Q: The target is the addiction module toxin RelE from the Terrabacteria group: MSWGSIELEPEVELWLEALSDEEWAQAMFHLDLLESRGVGLGFPYTSQLDGKLRELRFYCGGQRVRVTYYIAGERRIIMLTVFRKTRARESAEVRRATRAMNECLRAGHTVDGEEE

The starting binder is a nanobody: QVQLQESGGGLVQPGGSLRLSCAASGFTFSSYKMYWVRQAPEKGLEWVSTIDNDGSSTYYKDSVKGRFTVSRDNAKNTLYLQMNSLKPEDAAQYYCARRGESRRSLYYRGQGTQVTVSS

In silico complex, binder last:
Amino acid sequence: MSWGSIELEPEVELWLEALSDEEWAQAMFHLDLLESRGVGLGFPYTSQLDGKLRELRFYCGGQRVRVTYYIAGERRIIMLTVFRKTRARESAEVRRATRAMNECLRAGHTVDGEEE
Amino acid sequence: QVQLQESGGGLVQPGGSLRLSCAASGFTFSSYKMYWVRQAPEKGLEWVSTIDNDGSSTYYKDSVKGRFTVSRDNAKNTLYLQMNSLKPEDAAQYYCARRGESRRSLYYRGQGTQVTVSS
Repeated sequence: MSWGSIELEPEVELWLEALSDEEWAQAMFHLDLLESRGVGLGFPYTSQLDGKLRELRFYCGGQRVRVTYYIAGERRIIMLTVFRKTRARESAEVRRATRAMNECLRAGHTVDGEEE
Repeated sequence: QVQLQESGGGLVQPGGSLRLSCAASGFTFSSYKMYWVRQAPEKGLEWVSTIDNDGSSTYYKDSVKGRFTVSRDNAKNTLYLQMNSLKPEDAAQYYCARRGESRRSLYYRGQGTQVTVSS
């Protein structure tokens, strides 16, 4: 049924852990959508931020929430950072998510180059 | 390996009752909060109830409060949901669930058990 699989960076994992039960189910609904549809899940649920960097968009606990992610090989969906959308410019959040994505990419290259 | 197996679903008339069970294995059941969630096509995944690891606290979605009772038997590694005064809107696939602790798992659930409320 699922297109791929979601992997959570620690920030997103901790954020999910802190949610109320109702907020958690709201978040899980959208994460399940992303996992089942993958690249087929488009606007308004997702949008591209910069290059490989994308965001999942939903309301959670009455707040506009964004979870940034990228799609890695083997249909892995790497959830990087989470923030609440405000009217302020969000370039800092995009830069932060980009750094997190680059660290994931470096860690993957290191693992691939060590043994096999 | 975490395994959860739901049972006890079926067809019931409005106002009827069902008792769901969830057999757990592959983890220390008494160390985890447990959840009931349900899935219907139009609502996606919906939280129903939560119970703390020792059963001391229970929580319910507003629309099921007073009708549903979650409980657990840690000696038998079993989670229960007593559902009374069932309504057509309660019809769904019901899952017991545990939140994931790893970066590679969102949560664990079983295959689910179908609750159908005929009108």

Where do they meet?

A: The site is mostly helical. The target offers acidic Asp21, Glu22 and Asp32, a hydrophobic patch around Trp24, Met28 and Leu31, and a strand carrying Ile6 and Leu8. Numbering is sequential along each chain, without an antibody scheme. Every structure and outcome here is a model's prediction, not an experimental result.

Q: Each trial is compared with the best design so far, the baseline. Would the binder replacement Tyr107Arg disrupt binding?

A: Yes, predicted binding is badly disrupted. In CDR3, Tyr107 lies against the target's Trp24 and Met28 and hydrogen-bonds to its Asp32. With arginine, the binder cannot be placed reliably. A positive charge may suit this hydrophobic patch poorly, even with an acid nearby.

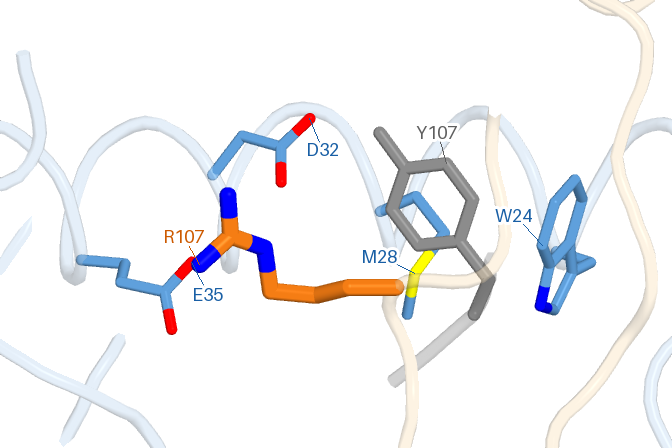
Tyr107Arg is laid onto the baseline's pose, with the old side chain gray, the new one orange, and target residues Trp24, Met28, Asp32 and Glu35 blue. Only one of the repeated predictions is pictured each time, with dashes for its possible hydrogen bonds; some don't hold up in repeat predictions, and the text doesn't count them.

Q: Does the binder attach better after Arg99Phe?

A: No, it is predicted to attach far less well. Arg99 in CDR3 forms a salt bridge with target Asp21, hydrogen-bonds to the backbone of target Leu16 and rests against target Trp24. Phenylalanine can supply neither polar interaction, which probably explains why no dependable pose emerges.

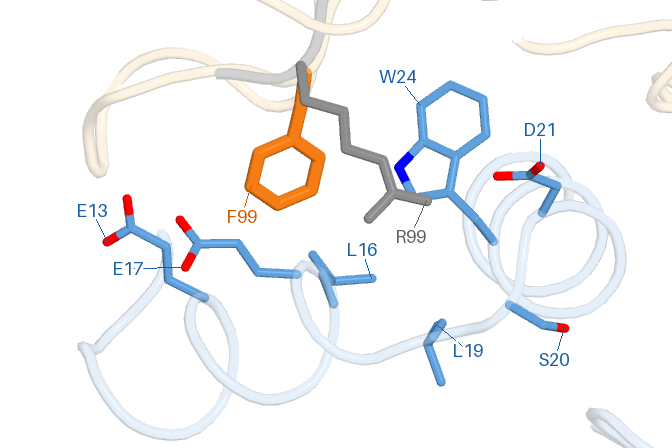
Arg99Phe is shown with target residues including Leu16, Asp21 and Trp24.

Q: Is the Tyr107Val variant worse at binding than the baseline?

A: No, it is predicted to be about equivalent, and tyrosine stays. Valine keeps the packing against target Trp24 and Met28 but gives up the hydrogen bond to target Asp32, suggesting that this bond contributes little.

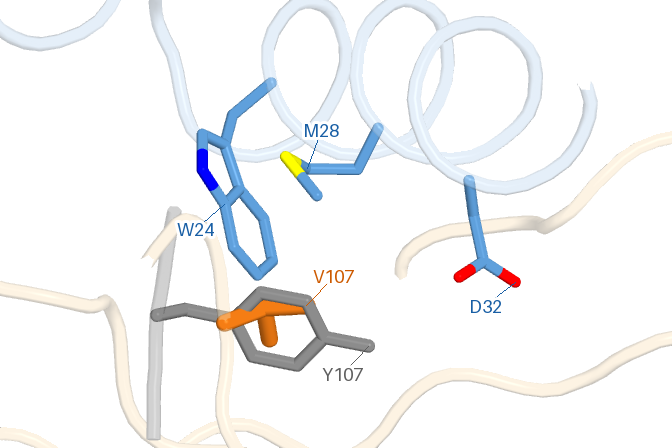
Tyr107Val is shown beside target Trp24, Met28 and Asp32.

Q: How does Arg99Ser change affinity?

A: It lowers predicted affinity sharply, leaving the binder's placement uncertain. Serine can form hydrogen bonds, but it is uncharged and probably too short to span the target's Leu16, Asp21 and Trp24 as arginine does.

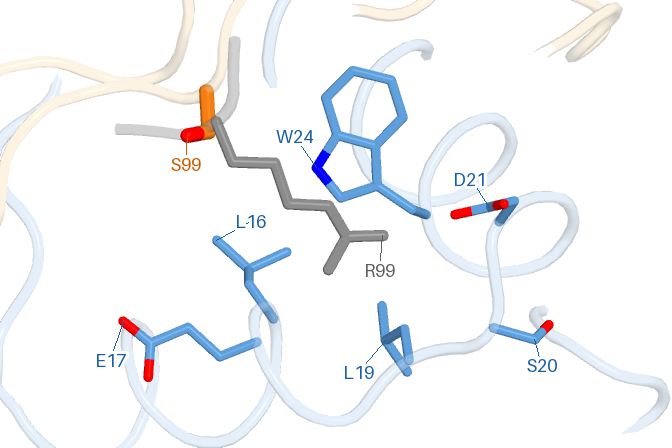
Arg99Ser appears with target residues including Leu16, Asp21 and Trp24.

Q: Would Thr50Lys disrupt binding?

A: Yes, modelled binding is weaker. Thr50 in CDR2 sits against target Asp21 and hydrogen-bonds to it. Lysine offers a complementary charge yet yields no trustworthy pose, perhaps because its long chain does not fit there.

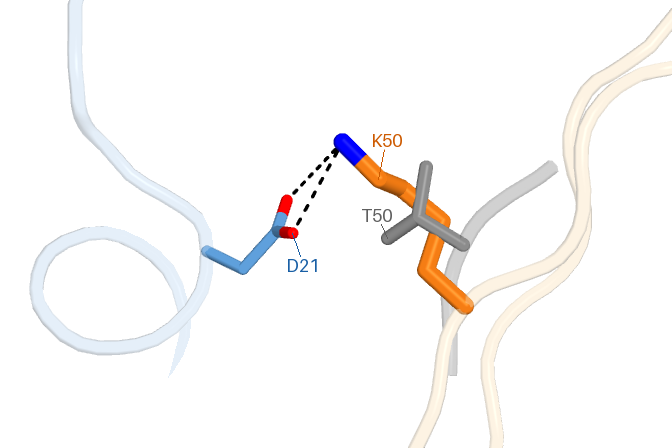
Thr50Lys is shown beside target Asp21.

Q: After Arg99Tyr, does the binder attach better than before?

A: No, it is expected to attach less well. Tyrosine packs against target Trp24 and hydrogen-bonds to it, but the salt bridge to target Asp21 and the bond to the target's Leu16 backbone are gone. The new bond apparently cannot make up for them.

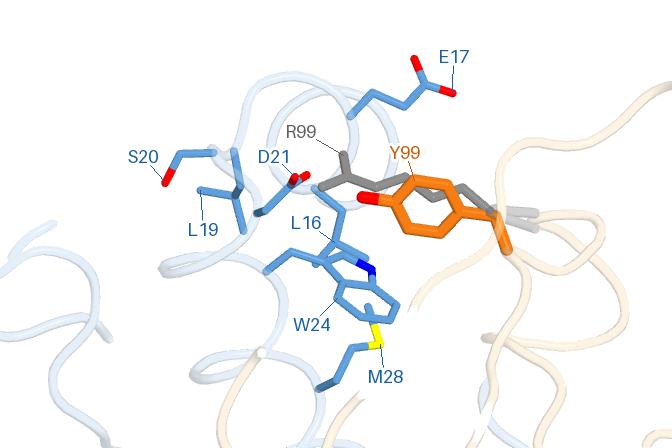
Arg99Tyr is shown with target residues including Leu16, Asp21, Trp24 and Met28.

Q: Is Tyr35Gly worse at binding than the baseline?

A: Yes, it is predicted to be much worse. Tyr35 in CDR1 presses against target Asp21. Glycine removes the side chain, and no clear binding arrangement remains. The ring may help enclose the aspartate where the binder's Thr50 and Arg99 engage it.

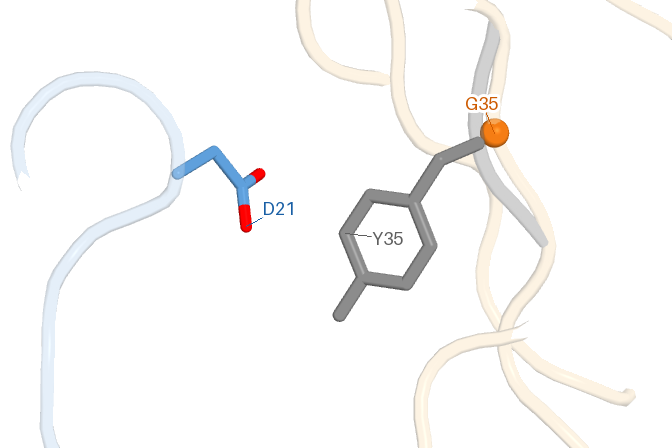
Tyr35Gly is laid onto the baseline's pose beside target Asp21.

Q: What does Thr50His do to affinity?

A: Computed affinity falls steeply. Threonine's small hydroxyl-bearing side chain at target Asp21 gives way to a ring, and the complex cannot be modelled with confidence. Histidine can donate a hydrogen bond, but its shape probably does not suit the space.

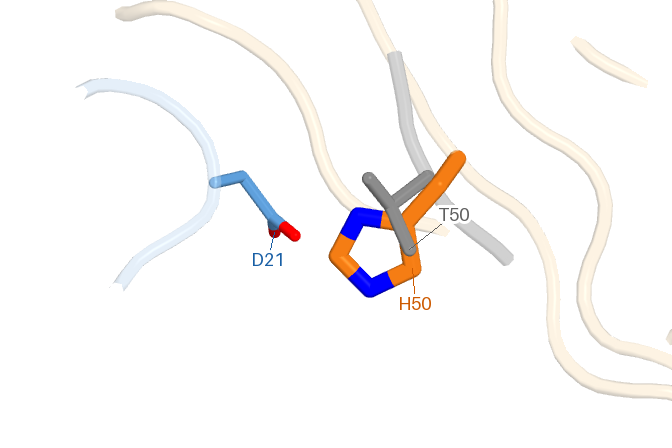
Thr50His appears next to target Asp21.

Q: Would Tyr107Lys disrupt binding?

A: Yes, severely, according to the prediction. Tyrosine's contacts with target Trp24, Met28 and Asp32 give way to an unresolved pose. Since arginine behaves similarly and valine is tolerated, the likely problem is a long, positive side chain rather than loss of the ring.

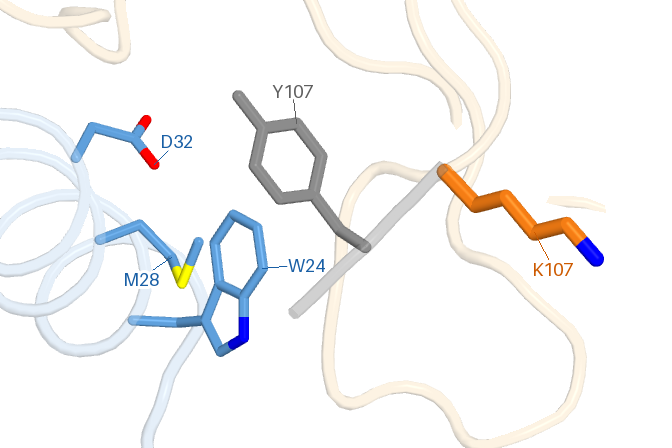
Tyr107Lys is shown with target Trp24, Met28 and Asp32.

Q: Does Thr50Gln make the binder attach better?

A: No, predicted attachment is far poorer. Glutamine is neutral and polar like threonine, but its extra length may misplace its amide relative to target Asp21. There is no reliable pose to confirm this.

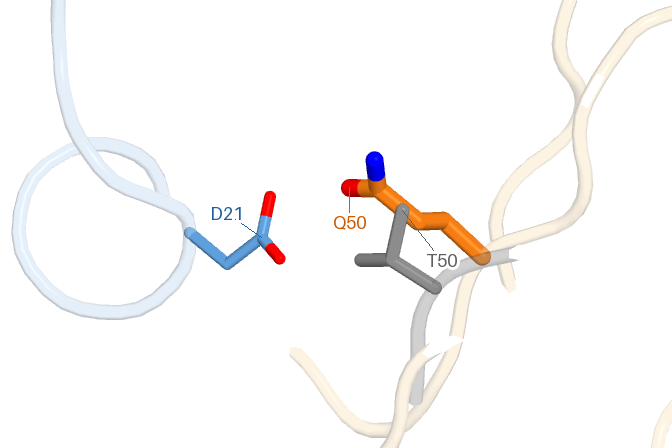
Thr50Gln is drawn beside target Asp21.

Q: Is the Tyr107Gly variant worse at binding than the baseline?

A: No, it is predicted to be better, and it becomes the baseline. Glycine gives up tyrosine's packing and hydrogen bond and only grazes target Met28. Elsewhere, however, the binder's framework Leu45 now meets target Ala25, its Ala97 meets target Trp24, and its Arg99 adds a hydrogen bond to the backbone of target Leu19. Removing the side chain may let the binder settle more favorably against the helix.

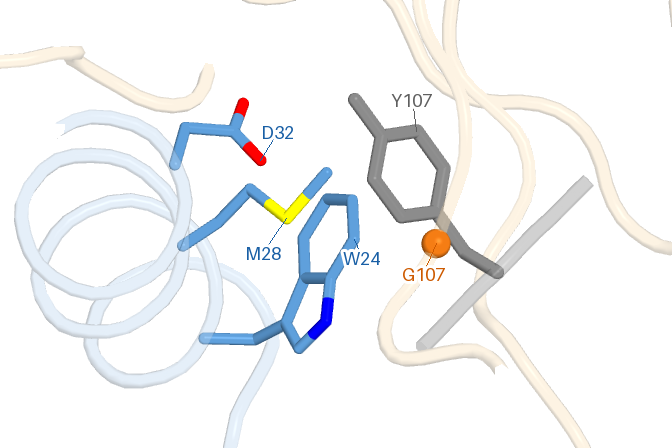
Tyr107Gly appears with target Trp24, Met28 and Asp32.

Q: How does adding Leu106Pro change affinity?

A: It raises predicted affinity, so the baseline now carries Tyr107Gly + Leu106Pro. Leu106 in CDR3 lies against target Ile6 and Leu31. Proline keeps the Leu31 contact, loses Ile6, and hydrogen-bonds through its own backbone to target Trp24. Its ring restricts the backbone and may hold the loop in a suitable shape.

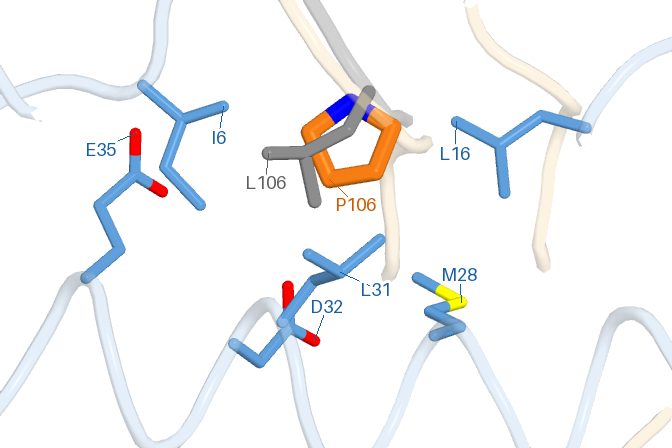
Leu106Pro is shown with target residues including Ile6, Met28 and Leu31.

Q: Would Thr50Asn disrupt binding of this baseline?

A: Yes, the predicted loss is large. Threonine hydrogen-bonds to target Asp21, whereas asparagine hardly reaches it. Binder Tyr35 gains a hydrogen bond to that aspartate and binder Arg104 meets target Val111, but Leu45 loses target Ala25 and Arg99 loses a bond the baseline makes to the target's Ser20 backbone. Asparagine is close to threonine in size, so precise geometry seems to matter.

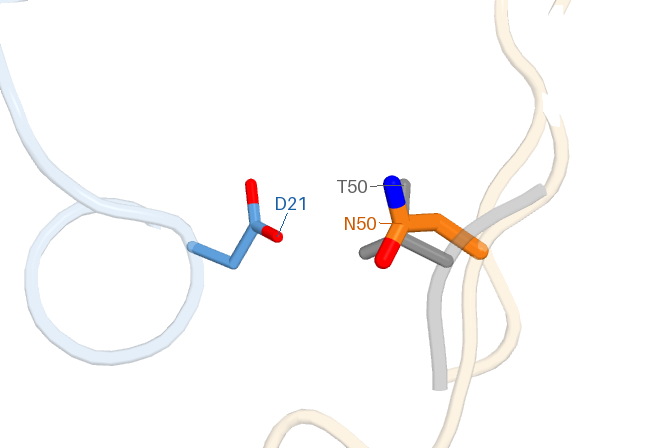
Thr50Asn is shown next to target Asp21.

Q: With Gly107 and Pro106 in place, does Arg99Tyr make the binder attach better?

A: No, it is modelled as attaching far less well. Arginine here bonds to the target backbone at Leu16, Leu19 and Ser20, besides pairing with target Asp21 and leaning on target Trp24. Tyrosine gives no convincing pose, presumably because one hydroxyl cannot replace a charged group with several hydrogen-bond donors.

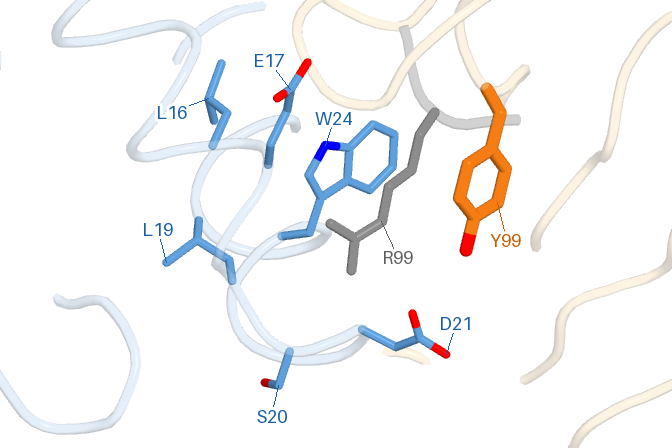
Arg99Tyr appears with target residues including Leu16, Leu19, Ser20, Asp21 and Trp24.

Q: Is Arg103Tyr worse at binding than the baseline?

A: Yes, far worse in the prediction. Arg103 in CDR3 makes a backbone-to-backbone hydrogen bond with target Leu8 and also packs against it. Tyrosine keeps the bond but loses the packing, which may account for some of the drop. A new salt bridge between binder Lys61 and target Glu22 does not rescue it.

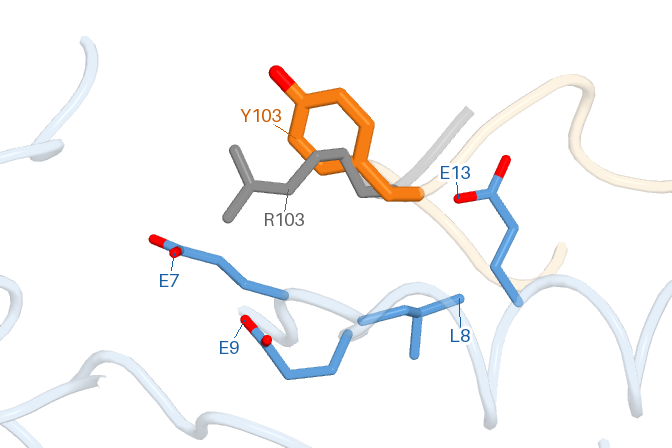
Arg103Tyr is shown with target Glu7, Leu8, Glu9 and Glu13.

Q: How does Arg104Lys change affinity?

A: Expected affinity is about unchanged, and arginine stays. This CDR3 residue only brushes target Ser5 and Ile6, and lysine just skims Ile6. Keeping the charge at such a peripheral position plausibly disturbs little.

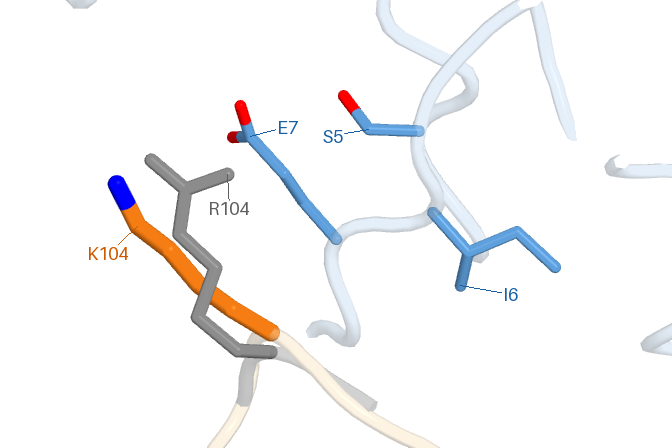
Arg104Lys is drawn with target Ser5, Ile6 and Glu7.

Q: Would Gly107Phe disrupt binding?

A: No, predicted binding looks undisturbed, and glycine stays. Where glycine scarcely meets target Trp24 and Met28, phenylalanine packs against both, plus target Leu31 and Asp32. The binder's Ala97 gains target Met28, its Pro106 gains target Ile6, and its Arg104 forms a salt bridge with target Glu7. However, Leu45 loses target Ala25 and Pro106 loses its bond to target Trp24. The gains and losses appear to cancel.

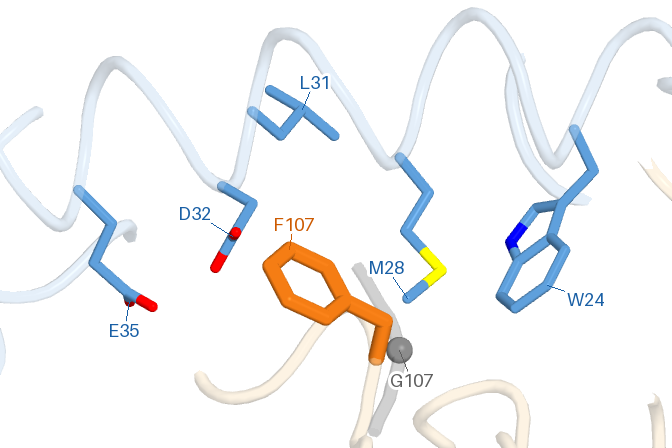
Gly107Phe appears with target Trp24, Met28, Leu31, Asp32 and Glu35.

Q: Does the binder attach better after Arg103Phe?

A: No, computed attachment is much weaker. As with tyrosine, the backbone bond to target Leu8 survives while the packing disappears. Arginine's flexible chain may fit better than a ring, though that contact alone does not clearly explain so large a drop.

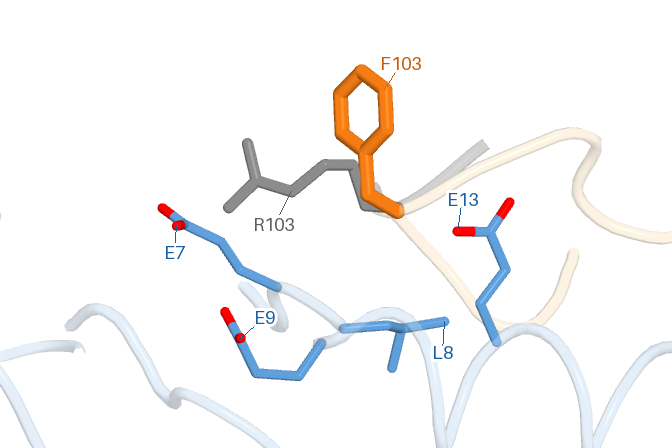
Arg103Phe is shown beside target Glu7, Leu8, Glu9 and Glu13.

Q: Which design ranks best overall?

A: Tyr107Gly + Leu106Pro is predicted to bind far better than the start, with moderate confidence in its interface. Its sequence is: QVQLQESGGGLVQPGGSLRLSCAASGFTFSSYKMYWVRQAPEKGLEWVSTIDNDGSSTYYKDSVKGRFTVSRDNAKNTLYLQMNSLKPEDAAQYYCARRGESRRSPGYRGQGTQVTVSS

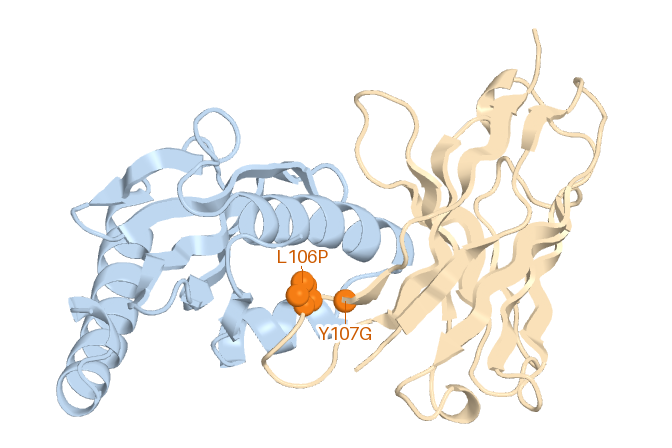
The whole final complex shows the target in pale blue and the binder in pale orange, with the Tyr107Gly + Leu106Pro positions as orange spheres.

Q: What does this target want from a binder?

A: The predictions favor a precise fit around target Asp21: the ring of binder Tyr35 against it, the hydroxyl of Thr50 bonded to it, and the charge of Arg99 paired with it while that arginine also grips the nearby target backbone. At target Leu8, they favor binder Arg103, which adds packing to a backbone bond, while position 104 accepts arginine or lysine.

Over the hydrophobic patch, they favor proline at binder position 106 and glycine at 107, with phenylalanine comparable to glycine beside that proline. Binder Ala97 adds packing at target Trp24. The framework contributes too, although no trial tests it: Leu45 meets target Ala25, Met28 and Phe29, Trp47 meets target Asp21 and Glu22, and Arg109 forms a salt bridge with target Asp32.

In the binder, the predictions disfavor glycine at 35, larger polar residues at 50, serine at 99, aromatic rings at 99 or 103, and positive charge at 107. A nearby acid on the target is not enough reason to add a basic residue.